User: The target is a bacterial cold shock domain-containing protein.

Target sequence: MEESRVAGTVKWFSDGKGYGFITRDEGKDVFVHFSGIRAGGPRSLSEGDKVEFSIETDQRGPRATDLVVTESAPRQSYSRW

Starting minibinder: SPEVRRRIKILIKKLDKILRRLGLEEERRAVVRAYKEGKYKELVEAATKAAKHLDEKDVFVVMRLVYLAQMEQ

Here is the predicted structure of the unmutated complex.
Amino acid sequence: MEESRVAGTVKWFSDGKGYGFITRDEGKDVFVHFSGIRAGGPRSLSEGDKVEFSIETDQRGPRATDLVVTESAPRQSYSRW
Amino acid sequence: SPEVRRRIKILIKKLDKILRRLGLEEERRAVVRAYKEGKYKELVEAATKAAKHLDEKDVFVVMRLVYLAQMEQ
């Protein structure tokens, strides 16, 4: 079964654990592991990043695969240090 | 569906046990409250937030729970 590309926004991602969740539409969250990020891309994501990905489903459930960042989250404007 | 709700209940019991073991009481109470009130959108939010604290093997419980809860929304 082929999976279409979907867009979403990174809800949170843990650098230390290497996974997080992406929100698509109102309450439709998808799990992402760093290995699902497209080869050559970042090993980590930031909250608010806009992403595009495929959904692959296995016995553990659906997860984001072949994920690319389409728009990086804005930096916090008060971050002066 | 009754079958999906049964699977959700099993996963909630697993997640409750995990959160108790890790001492994550605020997260646990939020998940359990949302489930008991039948508020599956809130359940997804609470479970996904709690997942920040879980290791990879335990986070799959949340991954499955979120998938099934979204089917009941």

Advisor: Every structure and binding outcome here is a prediction drawn from a modelled interface, not a measurement.

User: Binder T48 touches target K11 and F21 and hydrogen-bonds to W12 and D29. Binder A51 meets target W12, and binder F60 meets target F31 and R60. Good or bad for binding: T to I at position 48, A to I at 51 and F to Y at 60?

Advisor: Bad, by prediction. No reliable bound arrangement emerges. Added bulk near target W12 may cause crowding, but no single change can be blamed. The starting design remains the reference, the best so far.

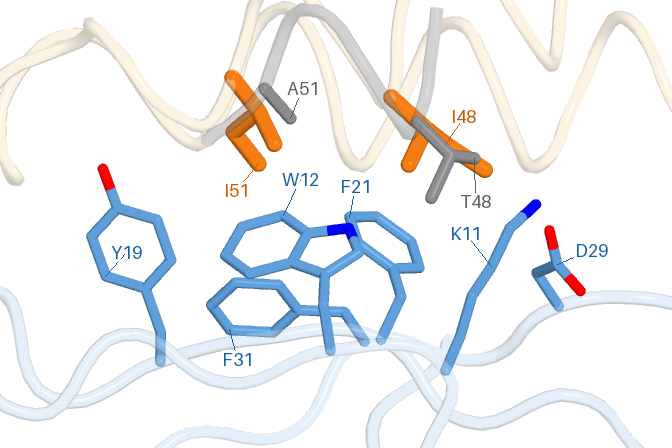
T to I at 48 and A to I at 51 (old side chains gray, new orange), near target K11, W12 and F21 (blue). Throughout, dashed lines are the polar contacts of just the one model drawn; only those that persist from model to model count as bonds in the text.

User: Binder F60 and M63 both touch target F31 and R60, and the methionine also reaches target G61. Is the variant with F to L at position 60 and M to Q at 63 worse than the reference?

Advisor: No, their predicted binding is comparable. Binder L60 loses target F31, while binder Q63 hydrogen-bonds to the target backbone at G61 and P62. The loss and gain may cancel. Neither change is kept.

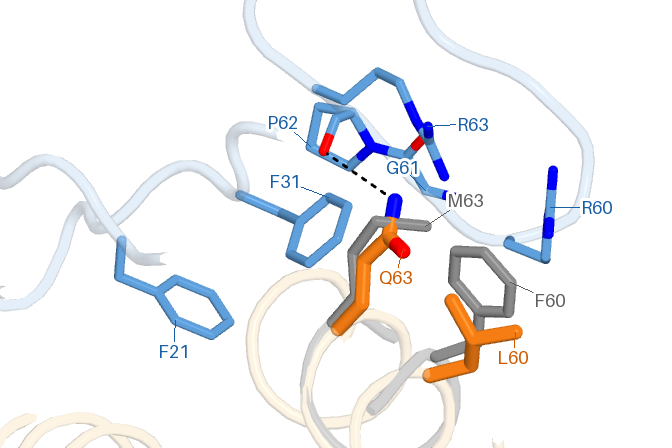
M to Q at 63 and F to L at 60, near target F31, R60, G61 and P62.

User: Binder K49 grazes target W12, and binder Y67 rests on target P62. Does K to R at position 49 with Y to M at 67 improve or worsen binding?

Advisor: Neither; it looks neutral in the model. Binder R49 only brushes target K11 and W12, and binder M67 still meets target P62, suggesting that contact needs no aromatic ring. The reference stands.

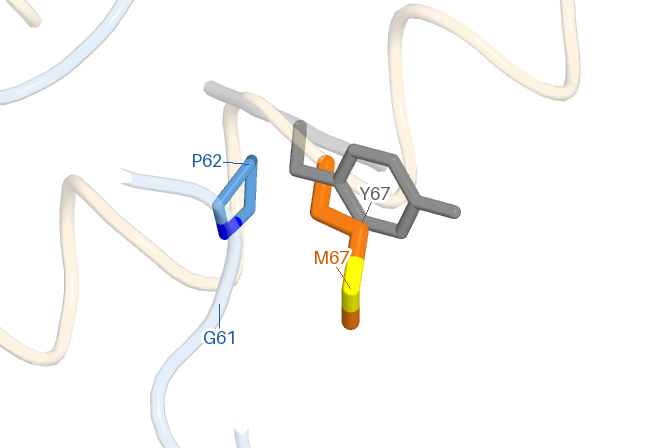
Y to M at 67, beside target G61 and P62.

User: Is M to K at position 63, where the binder's methionine lies against target F31, R60 and G61, harmful or helpful?

Advisor: Very harmful, the prediction suggests, so it is dropped. The binder finds no convincing placement. Lysine probably brings an unwelcome positive charge near target R60 and R63, and burying it against a phenylalanine ring would be costly.

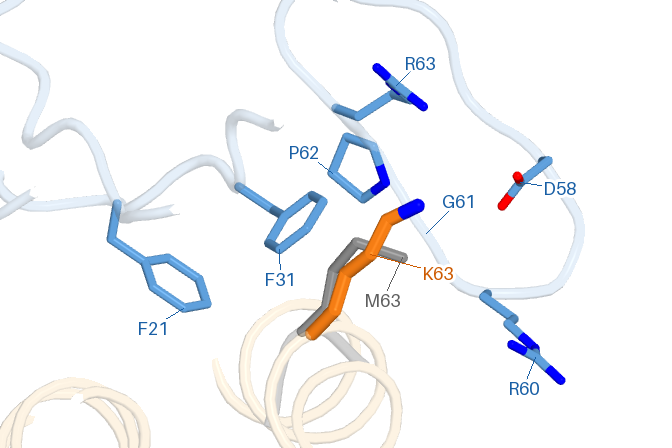
M to K at 63, among target F31, R60, G61 and R63.

User: Binder V59 sits against target Y19 and F31. Could you say whether V to A at position 59 is favourable for binding?

Advisor: No, it is predicted to be unfavourable. Alanine keeps target Y19 but loses F31, and is probably too short to fill the space by both rings. New hydrogen bonds elsewhere, to target Y19 and H33, apparently do not compensate. Valine stays.

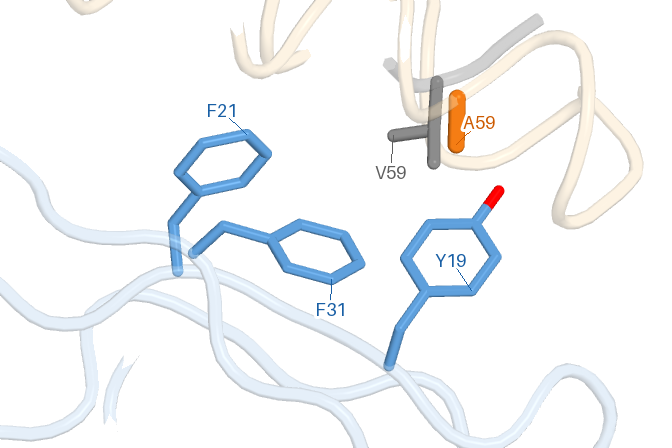
V to A at 59, with target Y19, F21 and F31.

User: Binder K41 just reaches target E26, and binder V44 leans on target D29. Is K to A at position 41 with V to L at 44 likely to harm binding?

Advisor: Yes, harm is expected. Neither new residue holds a lasting contact with the target, so this end of the binder's third helix may lose support, despite extra contacts on the fourth. The reference is unchanged.

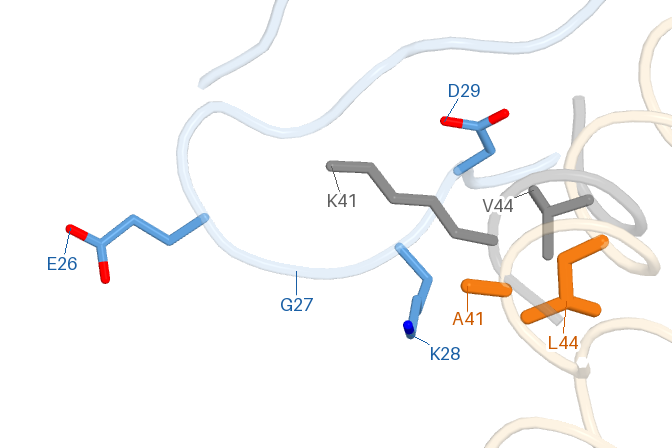
V to L at 44 and K to A at 41, near target E26 through D29.

User: Binder E45 forms a salt bridge with target K11, though it lies near the like-charged D29. Binder V62 touches target F21. Good or bad: E to I at position 45 with V to F at 62?

Advisor: Very bad for predicted binding, and no dependable complex is modelled. Isoleucine cannot form the salt bridge, and phenylalanine may crowd target F21. Either could be responsible, and both are discarded.

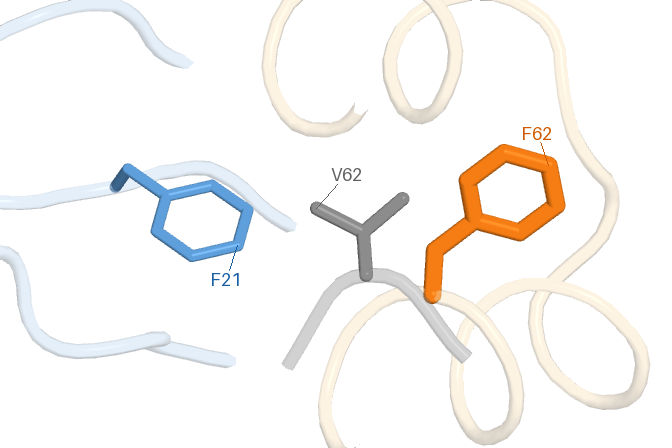
V to F at 62, beside target F21.

User: Binder L54 makes a backbone hydrogen bond to target Y19, while binder R64 and V66 touch target R60 and D29, respectively. Is the variant with L to P at position 54, R to Y at 64 and V to I at 66 worse than the reference?

Advisor: Yes, far worse in the prediction, so none carries forward. Its placement is too uncertain to read contacts from. Proline might distort the binder loop that meets target Y19, but the three effects cannot be separated.

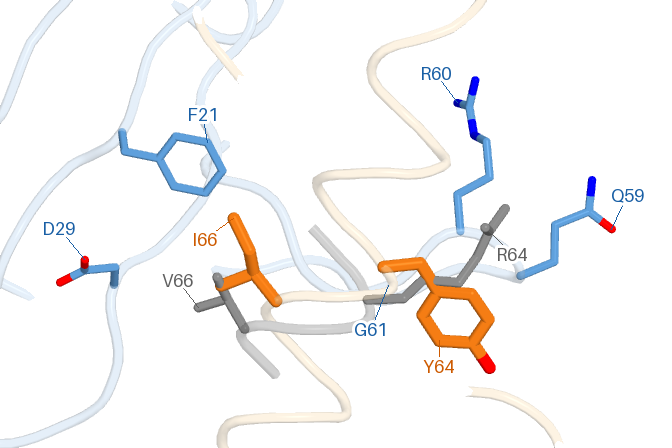
R to Y at 64 and V to I at 66, near target F21, D29 and R60.

User: Binder T48 lies against target K11 and F21, with hydrogen bonds to W12 and D29. Does T to I at position 48 alone improve or worsen binding?

Advisor: It improves predicted binding and becomes the reference. Isoleucine gives up the hydrogen bond to target D29, keeps the backbone bond to W12, and nestles against W12, F21 and D29. A branched hydrocarbon probably suits this aromatic patch better than a hydroxyl. Binder E56 also gains a hydrogen bond to target H33. The first variant's setback therefore likely involves its changes at 51 or 60.

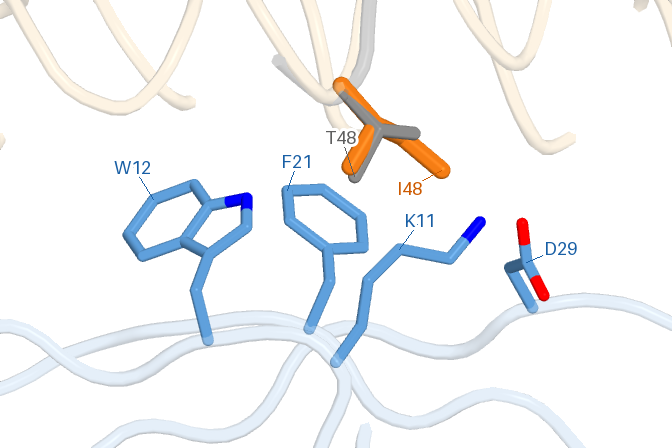
T to I at 48, among target K11, W12, F21 and D29.

User: Binder I48 now meets target W12, F21 and D29, binder E56 bonds to target H33, and binder F60 touches target R60. Is I to M at position 48 with E to Y at 56 and F to A at 60 harmful or helpful?

Advisor: Harmful, going by the model. Binder Y56 touches target Y19, F31 and H33 and hydrogen-bonds to R63, but binder M48 loses target W12. That loss, or alanine's smaller surface against target R60, may outweigh the gains. The reference holds.

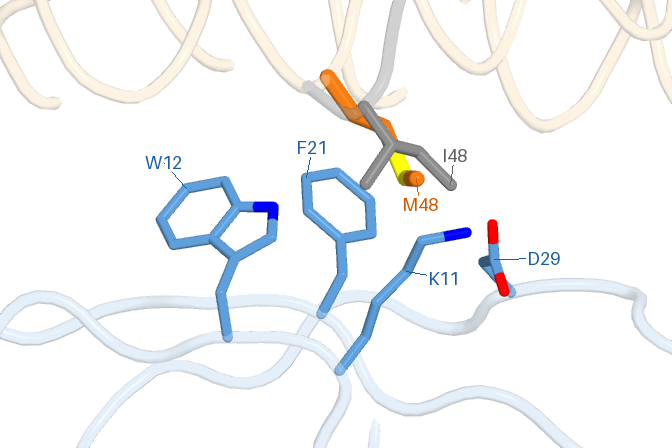
I to M at 48, with target K11, W12, F21 and D29.

User: Is V to I at position 62, where the binder touches target F21, a favourable change?

Advisor: It is predicted to be neutral, neither favourable nor harmful. Isoleucine meets the same ring, so one extra carbon seems tolerated without adding much. Valine is retained.

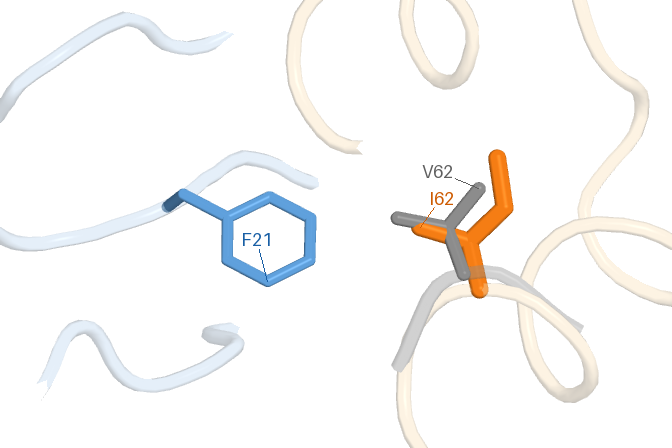
V to I at 62, next to target F21.

User: Is I to W at position 48, replacing the binder residue against target W12, F21 and D29, likely to be harmful?

Advisor: Yes, predicted binding falls sharply. Tryptophan reaches target F31 and hydrogen-bonds to D29, but loses W12. Binder E45 also loses its salt bridge, and binder V62 its contact with target F21. The large ring probably pushes neighbouring contacts apart. Isoleucine stays.

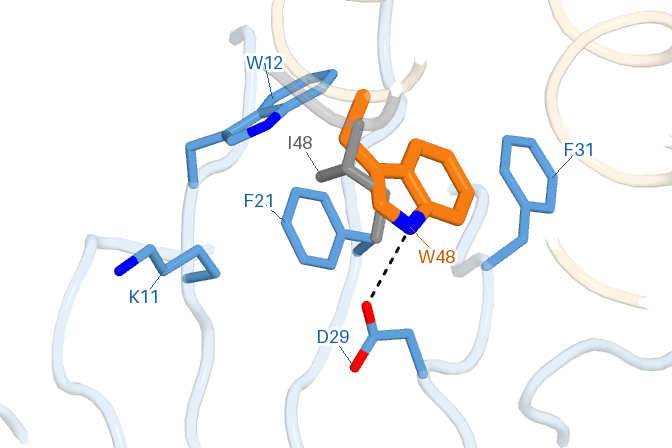
I to W at 48, among target W12, F21, D29 and F31.

User: Binder I48 covers target W12 and F21, and binder V59 covers target Y19 and F31. Binder Q70 touches target K28 and hydrogen-bonds to the backbone of D29. Good or bad: I to M at position 48, V to M at 59 and Q to W at 70?

Advisor: Bad by a wide predicted margin, with no trustworthy bound structure. Longer or larger side chains may fit poorly at these sites, though their separate roles are unknown. None is adopted.

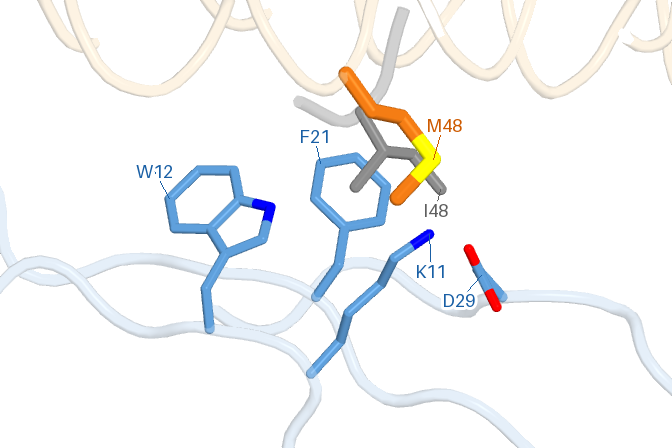
I to M at 48, near target K11, W12, F21 and D29.

User: Binder E45 pairs with target K11, and binder Q70 engages target K28 and D29. Is the variant with E to P at position 45 and Q to N at 70 worse than the reference?

Advisor: Yes, it is computed to be worse and is set aside. Proline loses the salt bridge and may strain the helix. Asparagine still touches target K28 but seems too short to bond to the backbone of D29. Either loss could matter.

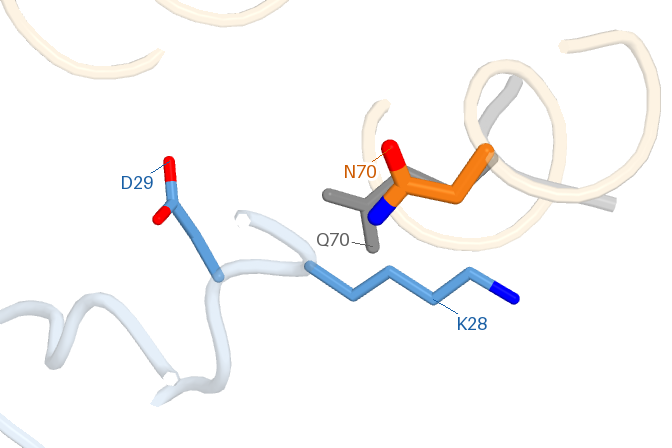
Q to N at 70, beside target K28 and D29.

User: Binder E3 has no lasting target contact, while binder M63 touches target F31, R60 and G61. Does E to M at position 3 with M to Q at 63 improve or worsen binding?

Advisor: It improves it in the model, and both changes enter the reference. Binder Q63 still touches target F31 and R60, and adds hydrogen bonds to target R63 and the backbone of G61 and P62. An uncharged amide plausibly suits these polar groups. Binder M3 makes no steady contact, so glutamine is the likelier cause, but it is not isolated, and its earlier pairing with leucine at 60 is neutral.

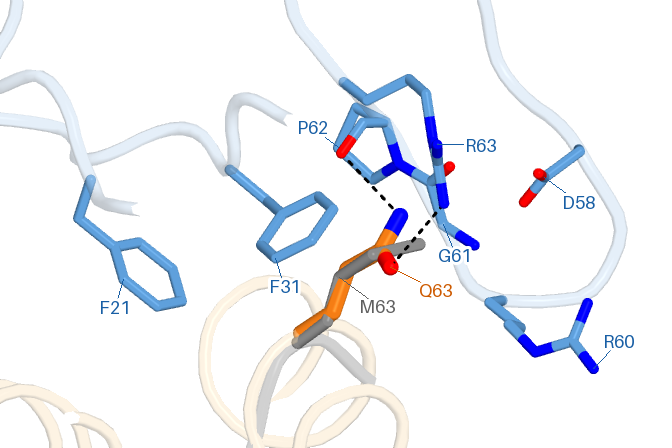
M to Q at 63, among target F31, R60, G61, P62 and R63.

User: Binder R7, on the first helix, does not steadily touch the target. Is R to E at position 7 harmful or helpful?

Advisor: Neither, according to the prediction. Glutamate also stays off the interface, which probably explains why reversing the charge matters little. The reference remains as it is.

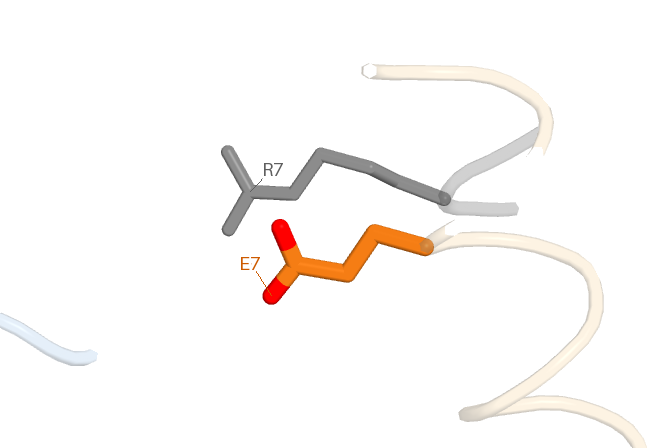
R to E at 7, with no target residue close enough to show.

User: Binder R7 and K57 lack stable target contacts, and binder Y67 rests on target P62. Is R to E at position 7 with K to P at 57 and Y to A at 67 likely to be harmful?

Advisor: No, it is predicted to be beneficial and becomes the reference. Binder A67 still touches target P62, while binder E7 and P57 make no lasting contact. Target K17 gains a salt bridge with binder D55 and loses a backbone hydrogen bond with binder L54. Proline at the start of the fourth helix may steady the adjoining loop. The change at 7 is neutral alone, but the other two cannot be told apart.

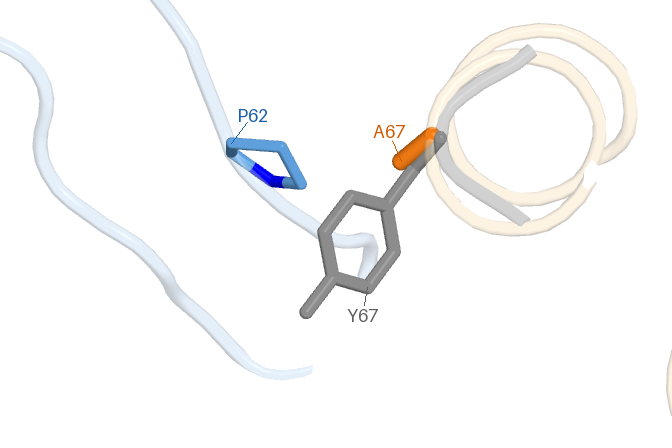
Y to A at 67, beside target P62.

User: Which design is best overall?

Advisor: This latest reference, whose predicted binding is far better than the start's, with a confidently modelled interface. It carries E to M at 3, R to E at 7, T to I at 48, K to P at 57, M to Q at 63 and Y to A at 67.

Final sequence: SPMVRREIKILIKKLDKILRRLGLEEERRAVVRAYKEGKYKELVEAAIKAAKHLDEPDVFVVQRLVALAQMEQ

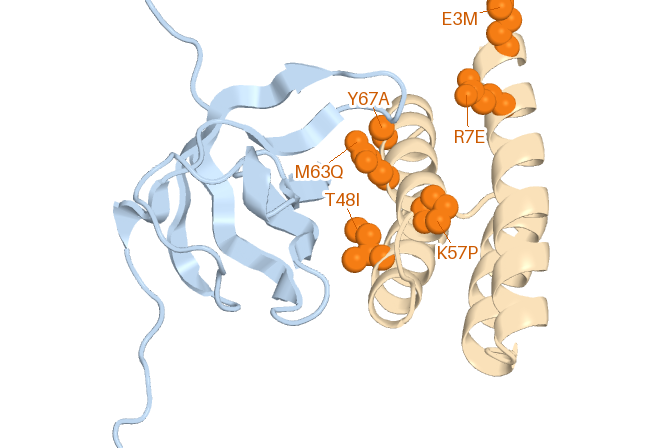
The final complex, with the target pale blue, the binder pale orange and side chains that differ from the start as orange spheres.

User: What does this target want from a binder?

Advisor: The predictions favour medium-sized, branched hydrophobic residues over the target's aromatic face: binder I48 on target W12 and F21, binder V59 on target Y19 and F31, and valine or isoleucine at binder position 62 on target F21.

Around that core, they favour designs with polar partners: binder E45 and D55 for target K11 and K17, binder E56 for target H33, binder Q63 for target G61 through R63, and binder Q70 for the target's D29 backbone. Binder position 67 can be small, and proline at 57 may help, though neither is tested alone.

The clearest things to avoid in the binder are tryptophan at 48, lysine at 63 and alanine at 59. Evidence from combined changes also cautions against methionine at 48, phenylalanine at 62, proline at 54, and giving up the polar contacts at 45 and 70.